Side-chain replacements in a minibinder against an Idiomarina phosphatase

A tryptophan in a loop offers its broad aromatic face at one end of a site on a protein-tyrosine-phosphatase from Idiomarina. The site also takes in the target's N-terminus and several charged side chains, and a helical minibinder of 94 residues lies across it. All structures and outcomes here are computed, and none is measured.

Target sequence: MFDKILIICTGNICRSPIAEQLLQQARPDKHISSAGIATDAAKLSGHDIDKTAREVAEATGVNLQSHSARQADRHLIADHDLVLVLEQKQKEILSQRYPEARGKIMLLGQWQAGGKDIADPYKKSKDFHQQVLGELEQATTLWAERL

Starting binder: GRVARKFKREAEEFDRELERFKPRNPEEELVVIEIKAHLVKMVRYLEIGAPPEKRRRGLRTLRELLRRLRKAMPPERRRRFERYLKRLRRIAKQ

This is the structural model for those sequences.
């Protein structure tokens, strides 16, 4: 059913690019991409994965490819079968901005405790990044089993 | 177009009805998600003028997804969902 899946967070440097690569590794038969709601406004376009987020993930043995942060837009969202967001607020923002896509926007944390937000670790401690990584790993595993 | 706009209105009503449905387990929850995402895809097909074969295949997929929820639905809700499917089919064939 779902072949092309887009994962969206705020900046496209801490959460969504890691979730993208985790889900892509778990489901090599799918096309997994990522983008940000506010990448351009945050002046993050073209940036690689956040240094702290990358360090934490790689310390656990996760192999991360290079990444180039990009802004989500209407065409990118239309081109994907399913859109996964990190927070309920992001679901609400995207549903208002792109009402035609509302029905395909779901939480990455959908399968945990009635839908769970995965908090933004940007500029937070290494320990907080570790907690978020664990949440991304669990969420992508559960999606991979159901896709 | 006129057809796409009609389909979109009916699909939005169906989507709201789907939100009231309470899945009993993750398998049913996934089917609800698949139906909602598939309705978005069907609206897009009609907006871009997709070939009739793509539209027919899309309607068959929607019918199959609804069948997967039959045992989970009380008869009144089942009848309501079937009515949405019939209306969507009629609109998409115009």
């Amino acid at each position: 059913m779902f072949d092309k899946i887009l994962i969206i967070c705020t900046g496209n440097i801490c959460r969504s690019p890691i979730a993208e690569q985790l889900l892509q590794q778990a489901r090599p038969d799918k096309h997994i991409s990522s983008a940000g709601i506010a990448t351009d406004a945050a002046k993050l376009s073209g940036h690689d994965i956040d240094k702290t987020a990358r360090e934490v993930a790689e310390a656990t043995g996760v192999n991360l490819q290079s990444h180039s942060a990009r802004q989500a837009d209407r065409h990118l969202i239309a081109d994907h079968d399913l859109v996964l967001v990190l927070e309920q607020k992001q679901k609400e923002i995207l549903s208002q901005r792109y009402p035609e896509a509302r029905g395909k926007i779901m939480l990455l944390g959908q399968w945990q405790a009635g839908g769970k937000d995965i908090a933004d670790p940007y500029k937070k401690s290494k320990d907080f990044h570790q907690q978020v990584l664990g949440e991304l790993e669990q969420a992508t595993t559960l999606w991979a089993e159901r896709l | 177009g006129r057809v796409a706009r009609k389909f979109k209105r009916e699909a939005e009503e169906f989507d709201r009805e789907l939100e009231r449905f309470k899945p009993r387990n993750p398998e049913e929850e996934l089917v609800v998600i698949e139906i909602k995402a598939h309705l978005v895809k069907m609206v897009r097909y009609l907006e871009i003028g997709a070939p009739p074969e793509k539209r027919r295949r899309g309607l068959r997929t929607l019918r199959e997804l609804l069948r997967r929820l039959r045992k989970a639905m009380p008869p009144e809700r089942r009848r309501r969902f079937e009515r949405y499917l019939k209306r969507l089919r009629r609109i998409a064939k115009q």

The binder meets the target mainly through its second helix, with the third reaching the target's Met1. Each step alters the incumbent, meaning the best design so far, and is judged against it. Replaced residues always belong to the binder, and the partners they touch belong to the target.

Step 1. Glu29, in the second helix, hydrogen-bonds to the target's Gln110 and rests against Trp111. What does p.Glu29Met do?

Prediction: It is strongly deleterious, and the binder has no reliable placement. Methionine has similar reach but no carboxylate, so losing the polar link to Gln110 is a plausible cause.

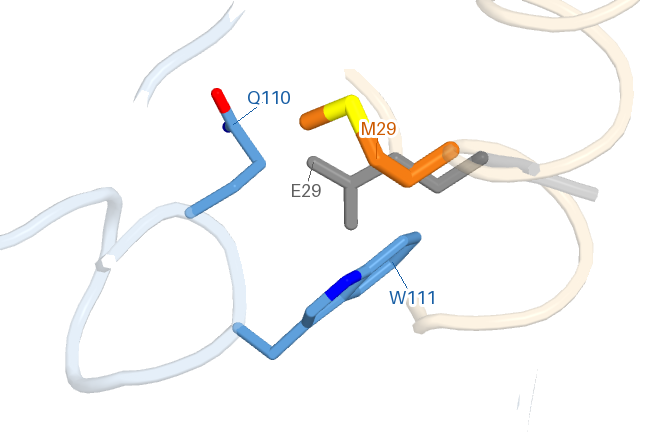
Close-up of p.Glu29Met by target Gln110 and Trp111, with the old side chain gray, the new one orange and target residues blue. Dashes in these pictures mark polar contacts in a single prediction; the description keeps to bonds found in a majority of the models.

Step 2. Further along that helix, Arg44 touches the target's Ala78 and hydrogen-bonds to its backbone. How does p.Glu29Lys + p.Arg44Ile fare?

Prediction: Binding is expected to diminish sharply, and no dependable complex emerges. A charge is reversed beside Gln110 and a hydrogen-bond donor is removed beside Ala78, and either could be responsible.

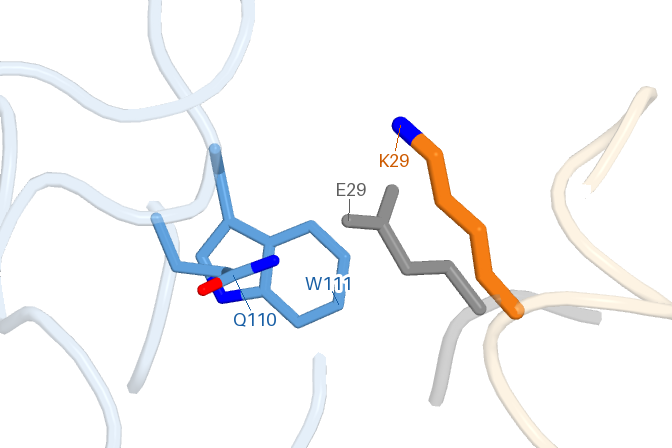
The p.Glu29Lys replacement near target Gln110 and Trp111, laid onto the earlier pose.

Step 3. Leu30 lies against the target's Trp111 and Arg146. What follows from p.Leu30His?

Prediction: The variant binds far worse in the model, with its position uncertain. A flat, polar imidazole probably fits against these side chains less well than leucine's nonpolar branches.

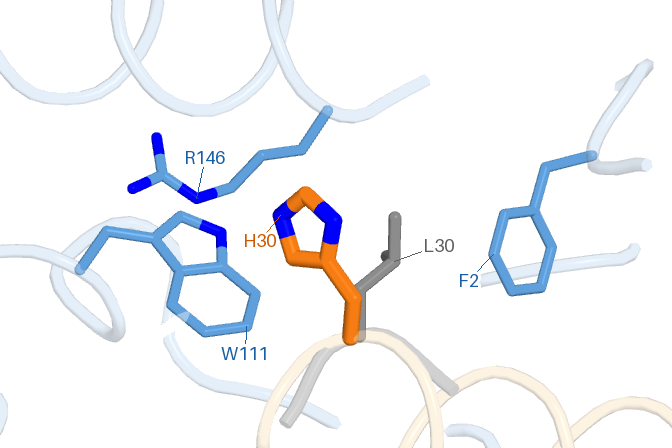
The p.Leu30His replacement with target Phe2, Trp111 and Arg146.

Step 4. Glu34 runs alongside the target's Met1 and Phe2. What is the effect of p.Glu34Asp?

Prediction: The effect is severely deleterious, leaving no trustworthy pose. The charge is unchanged, which suggests that glutamate's extra methylene matters for reaching these nonpolar partners, or that aspartate's weaker preference for helices is costly.

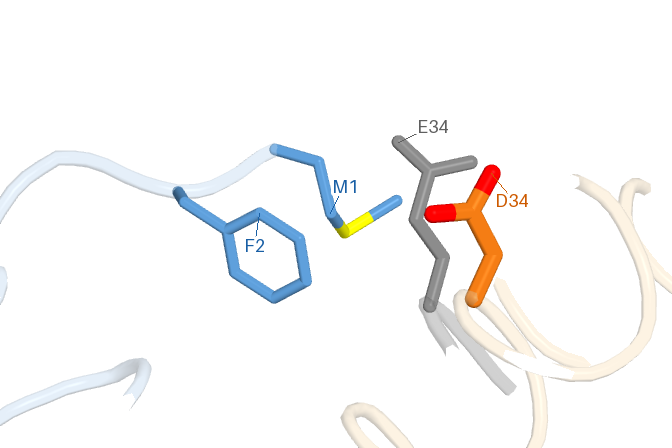
The p.Glu34Asp replacement near target Met1 and Phe2, laid onto the earlier pose.

Step 5. What happens with p.Arg44Leu alone, at the position that meets the target's Ala78?

Prediction: Modelled binding drops steeply, and the docking is uncertain. Like isoleucine, leucine is shorter than arginine and nonpolar, so this edge of the site may need reach or polarity.

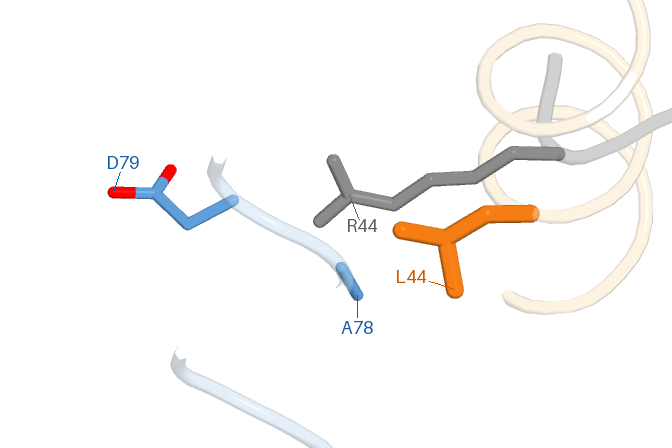
The p.Arg44Leu replacement with target Ala78 and Asp79.

Step 6. Ala37, midway along the second helix, sits against the target's Phe2 and Lys104. What does p.Ala37Lys bring?

Prediction: It is deleterious. Lys37 forms a salt bridge with Asp3, hydrogen-bonds to the Met1 backbone and touches Phe2 and Asp81, but the pose shifts. Binder Glu27 picks up the target's Trp111 and Arg146, while binder Glu29 and Leu30 leave Trp111 and the hydrogen bond to Gln110 breaks. The new contacts apparently do not repay the displacement.

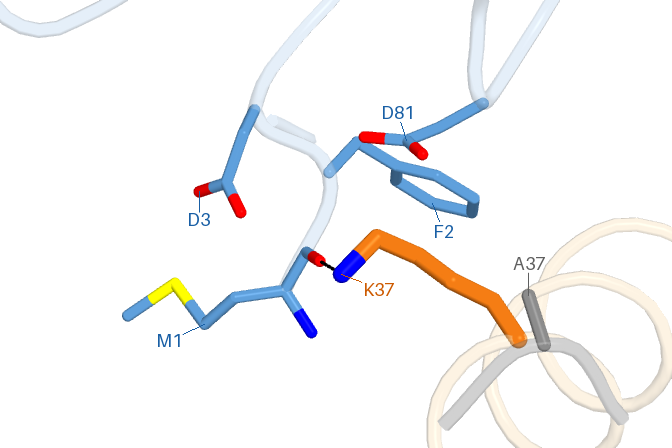
The p.Ala37Lys replacement with target Met1, Phe2, Asp3 and Asp81, the old binder laid onto the new pose.

Step 7. In the same helix, Pro26 leans on the target's Trp111, and Val40 covers Ala101, Gly103 and Lys104. How does p.Pro26Arg + p.Val40Ile compare?

Prediction: The pair is predicted to bind much worse, with no settled arrangement. Arg26 could repel the target's Arg146, or Ile40 could crowd the loop, and this step cannot separate the two.

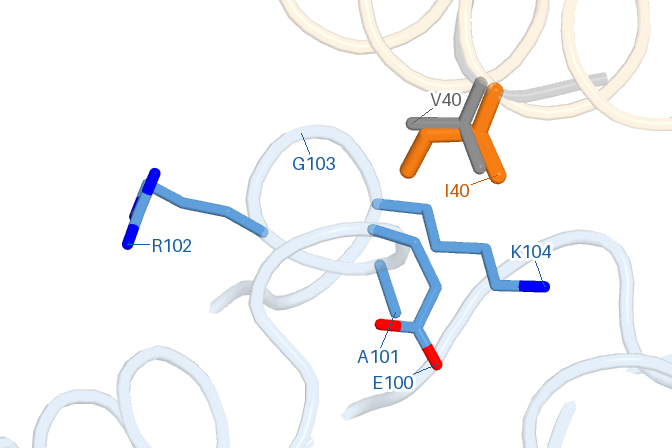
The p.Val40Ile replacement beside target Glu100 to Lys104, laid onto the earlier pose.

Step 8. Lys41 forms a salt bridge with the target's Asp81, one turn from the binder's Ala37. What about p.Ala37Asn + p.Lys41Arg?

Prediction: The combination is roughly neutral and is not kept. Asn37 hydrogen-bonds to the Asp81 backbone, and Arg41 pairs with both Asp3 and Asp81. The pose shifts, taking binder Glu29 and Leu30 off Trp111, and Glu29 trades the target's Gln110 for a salt bridge with Lys91. Gains seem to balance losses.

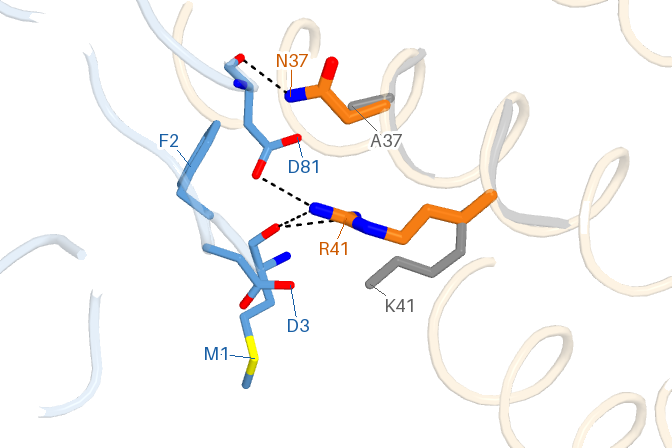
The p.Ala37Asn + p.Lys41Arg pair with target Met1, Phe2, Asp3 and Asp81, the old binder laid onto the new pose.

Step 9. Ile33 nestles among the target's Phe2, Met106, Gln110 and Trp111, the last two shared with binder Glu29. What comes of p.Glu29Ile + p.Ile33Val?

Prediction: Together they greatly diminish computed binding, and the model cannot place the binder with confidence. Valine may underfill the nonpolar patch, but removing Glu29 was already costly on its own.

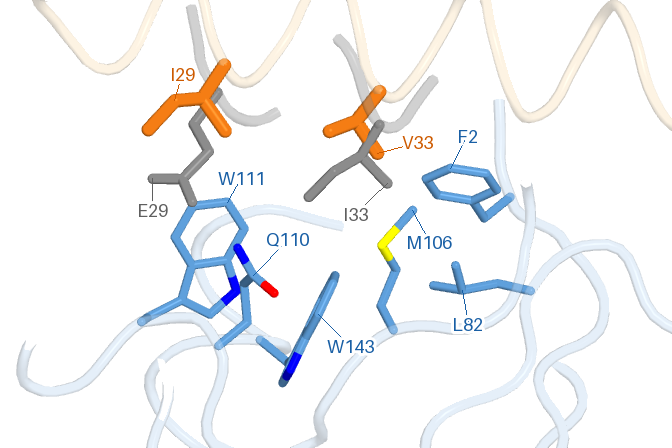
The p.Glu29Ile + p.Ile33Val pair near target Phe2, Met106, Gln110 and Trp111, laid onto the earlier pose.

Step 10. Binder Glu34 meets the target's Met1 and Phe2, and Lys41 meets Asp81. How does p.Glu34Asp + p.Lys41Ser turn out?

Prediction: It is highly deleterious, with no credible pose. Serine cannot form the salt bridge, but Asp34 alone does comparable harm, so serine's share is unknown.

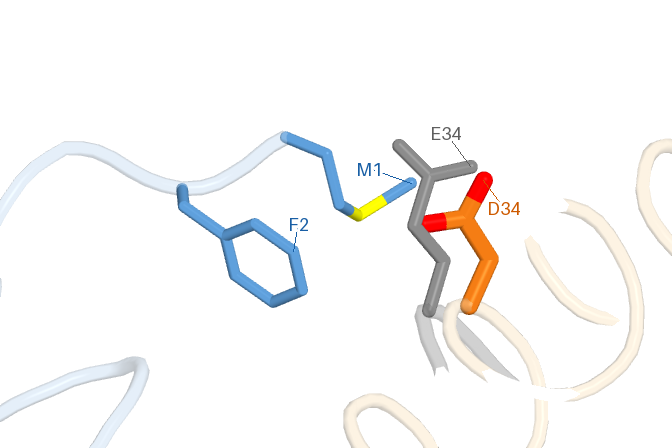
The p.Glu34Asp replacement by target Met1 and Phe2, laid onto the earlier pose.

Step 11. Binder Leu30 and Ile33 both touch the target's Trp111. What does p.Leu30Asp + p.Ile33Val do?

Prediction: Far weaker binding is expected, and the placement is unreliable. Aspartate might pair with the target's Arg146, but like histidine it gives up nonpolar surface beside the tryptophan. Valine may add to the loss.

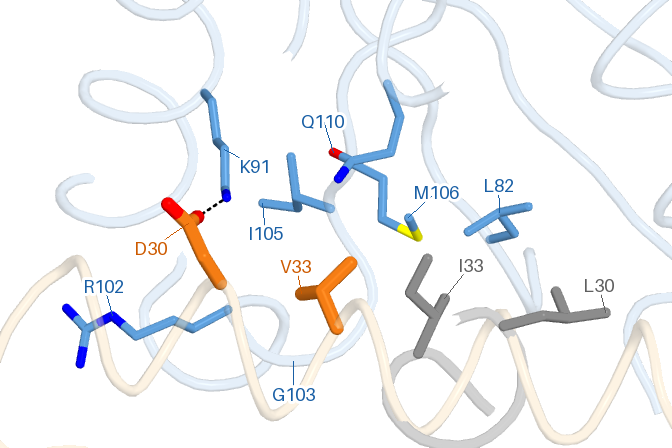
The p.Leu30Asp + p.Ile33Val pair, with target residues including Lys91, Arg102, Met106 and Gln110.

Step 12. Binder Glu34 and Ala37 share the target's Phe2. What results from p.Glu34Lys + p.Ala37Met?

Prediction: This variant is predicted to bind far worse. Both new side chains touch Met1 and Phe2, and Met37 also reaches Asp81. The pose shifts, pulling binder Glu29 off Gln110 and Trp111, and Ile33 off Gln110. Bulk at position 37 probably moves the helix, though the charge reversal may also contribute.

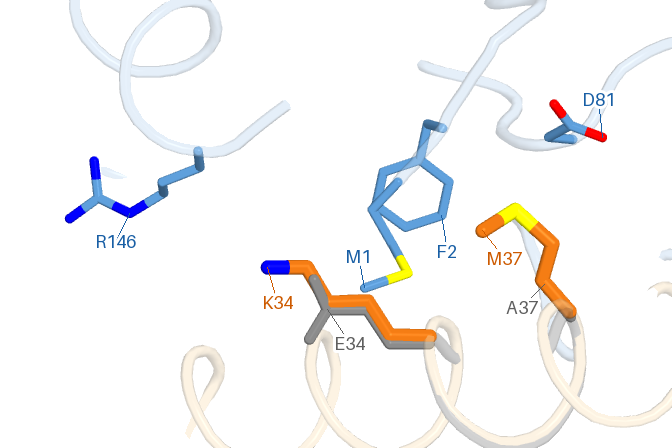
The p.Glu34Lys + p.Ala37Met pair with target Met1, Phe2, Asp81 and Arg146, the old binder laid onto the new pose.

Step 13. Phe14, in the first helix, has no lasting contact with the target. What is the effect of p.Phe14Trp?

Prediction: It is beneficial, and this variant becomes the incumbent. Trp14 also stays clear of the target, and binder Leu65 loses touch with Met1, so the contacts do not explain the gain. The larger ring may steady the binder's own fold.

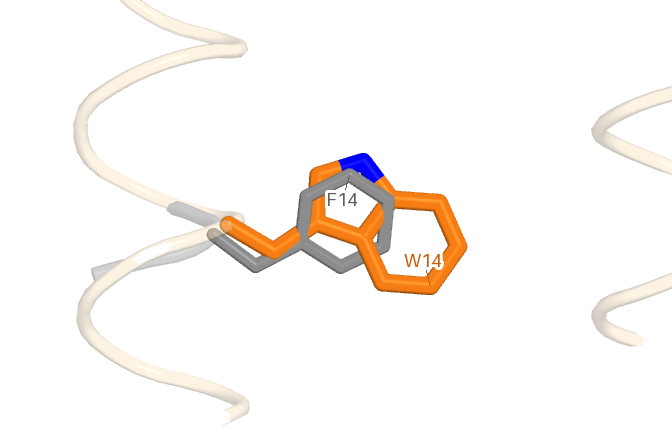
Close-up of p.Phe14Trp, with no target residue near enough to draw.

Step 14. Lys36, in the second helix, lies along the target's Gly103 and Met106, while Pro26 touches Trp111. How does p.Pro26Asp + p.Lys36Arg fare?

Prediction: The pair boosts modelled binding and joins Trp14 in a new incumbent. Asp26 retains Trp111 and adds a salt bridge with Arg146, Arg36 keeps lysine's partners, and binder Leu65 regains Met1. The salt bridge is an appealing explanation, but neither replacement is tested alone.

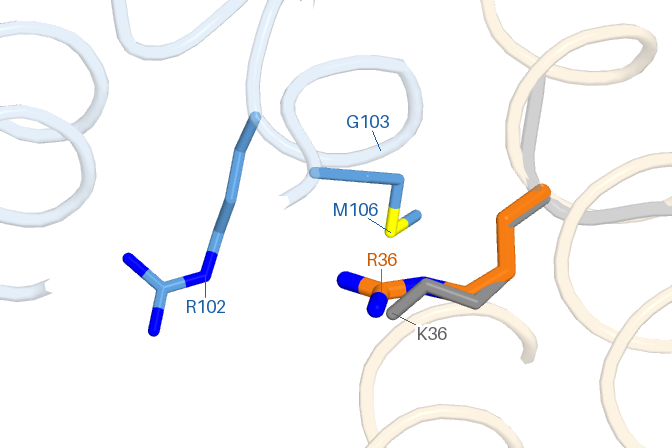
The p.Lys36Arg replacement with target Arg102, Gly103 and Met106.

Step 15. Asp15, in the first helix, grazes the target's Arg102 and Gly103. Ala37 touches Phe2 and Lys104 and now has a backbone hydrogen bond to Gly103. What follows from p.Asp15Asn + p.Ala37Gly?

Prediction: Computed binding falls a long way. Asn15 just brushes Gly103, and Gly37 keeps only faint contact with Gly103 and Lys104. Losing alanine's methyl and loosening the helix could explain this, although the lost charge at position 15 may matter too.

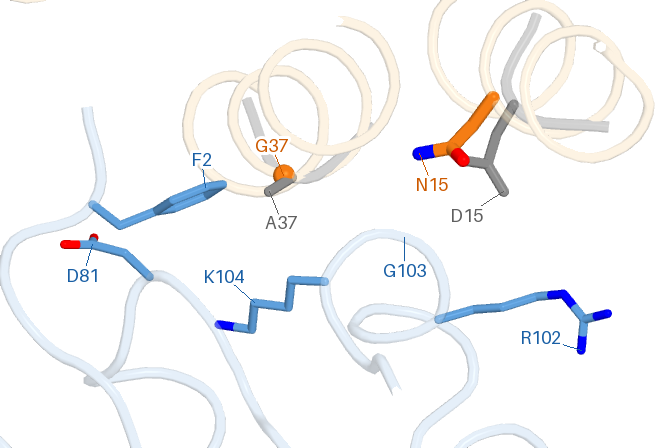
The p.Asp15Asn + p.Ala37Gly pair with target Phe2, Asp81, Arg102, Gly103 and Lys104.

Step 16. Binder Asp26 engages the target's Trp111 and Arg146, and Val40 covers Gly103 and Lys104. What does p.Asp26Val + p.Val40Ser do?

Prediction: It is strongly deleterious. Val26 touches Arg146 but loses the salt bridge and Trp111. Ser40 leaves Gly103 and hydrogen-bonds to the Glu100 backbone, and binder Asp15 pairs with Arg102. These polar gains seem too small to offset the losses.

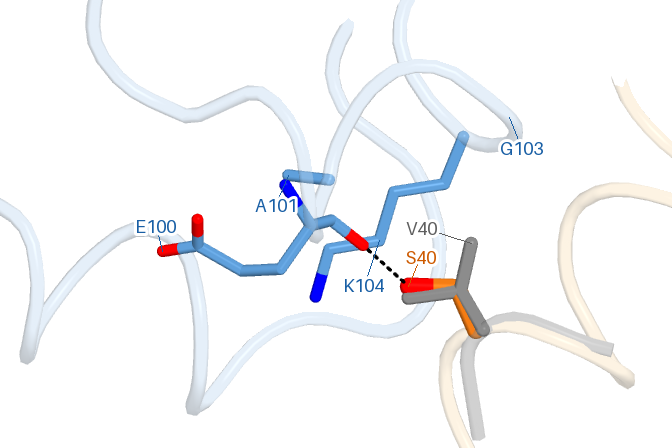
The p.Val40Ser replacement with target Glu100, Ala101, Gly103 and Lys104.

Step 17. Lys93, in the fourth helix, makes no regular contact with the target. What about p.Lys93Arg?

Prediction: The replacement is about neutral, and the incumbent stands. Arg93 likewise stays off the target and preserves the charge, so it probably has little to alter.

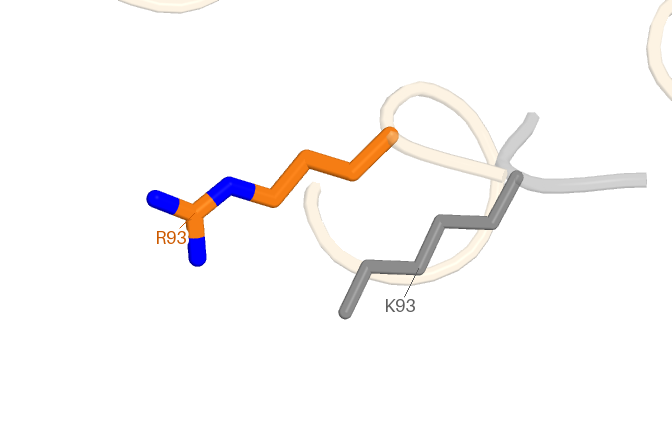
Close-up of p.Lys93Arg, with no target residue in range.

Step 18. Arg55, in the third helix, also lacks a persistent target partner. How does p.Arg55Lys + p.Lys93Arg compare?

Prediction: Binding is expected to be essentially unchanged, and neither replacement is kept. Both new residues remain outside the interface, where exchanging one basic side chain for another seems to matter little.

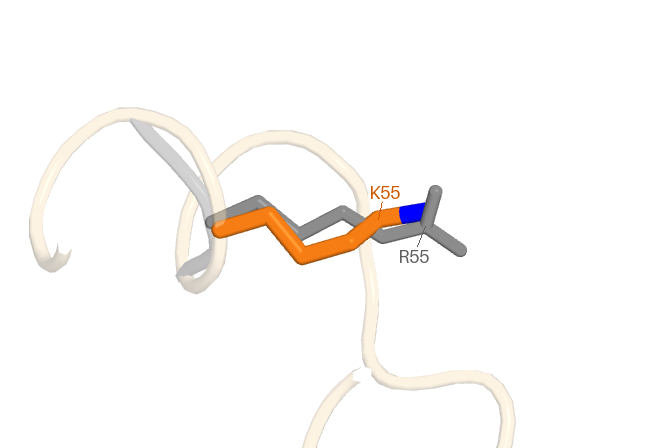
Close-up of p.Arg55Lys, with no target residue close enough to show.

The best design overall is the incumbent from step 14, carrying p.Phe14Trp + p.Pro26Asp + p.Lys36Arg. It is predicted to bind far better than the starting binder, with a confidently modelled interface. In that model, binder Glu19 forms a salt bridge with the target's Arg102, and Arg44 touches Ala78 without its earlier hydrogen bond.

Final binder: GRVARKFKREAEEWDRELERFKPRNDEEELVVIEIRAHLVKMVRYLEIGAPPEKRRRGLRTLRELLRRLRKAMPPERRRRFERYLKRLRRIAKQ

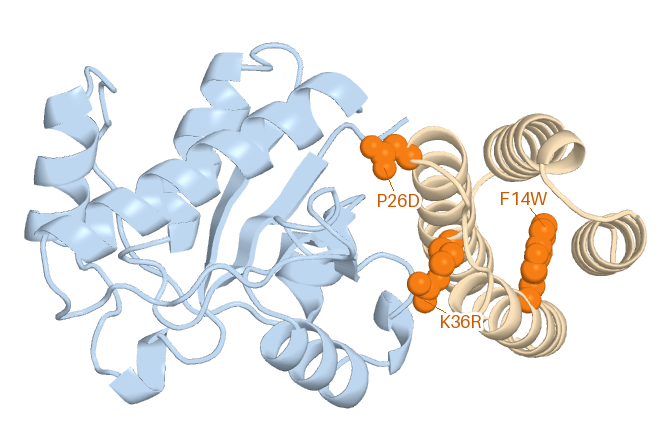
The whole final complex, with the target pale blue, the binder pale orange and the side chains that differ from the start as orange spheres.

The predictions favor a binder whose second helix lies closely along the target from Trp111 to Asp81. Around Trp111, they favor glutamate at binder position 29 to meet Gln110, leucine at 30, and isoleucine at 33 to span Phe2 and Met106. Glutamate at 34 suits the target's N-terminus, and small nonpolar residues, Ala37 and Val40, suit the loop at Gly103 and Lys104. At the edges, the preferred design sets Asp26 against the target's Arg146, Arg36 along Met106, a basic residue at 41 against Asp81, and Arg44 beside Ala78. Tryptophan at 14 helps without a direct contact. The evidence for positions 26, 33, 36, 40 and 41 is less certain, since they change only in combinations.

The predictions argue against nonpolar residues at 29 or 44, polar ones at 30, and a shorter acid at 34. They also discourage long side chains at 37, which make new contacts but come with a shifted pose and weaker modelled binding.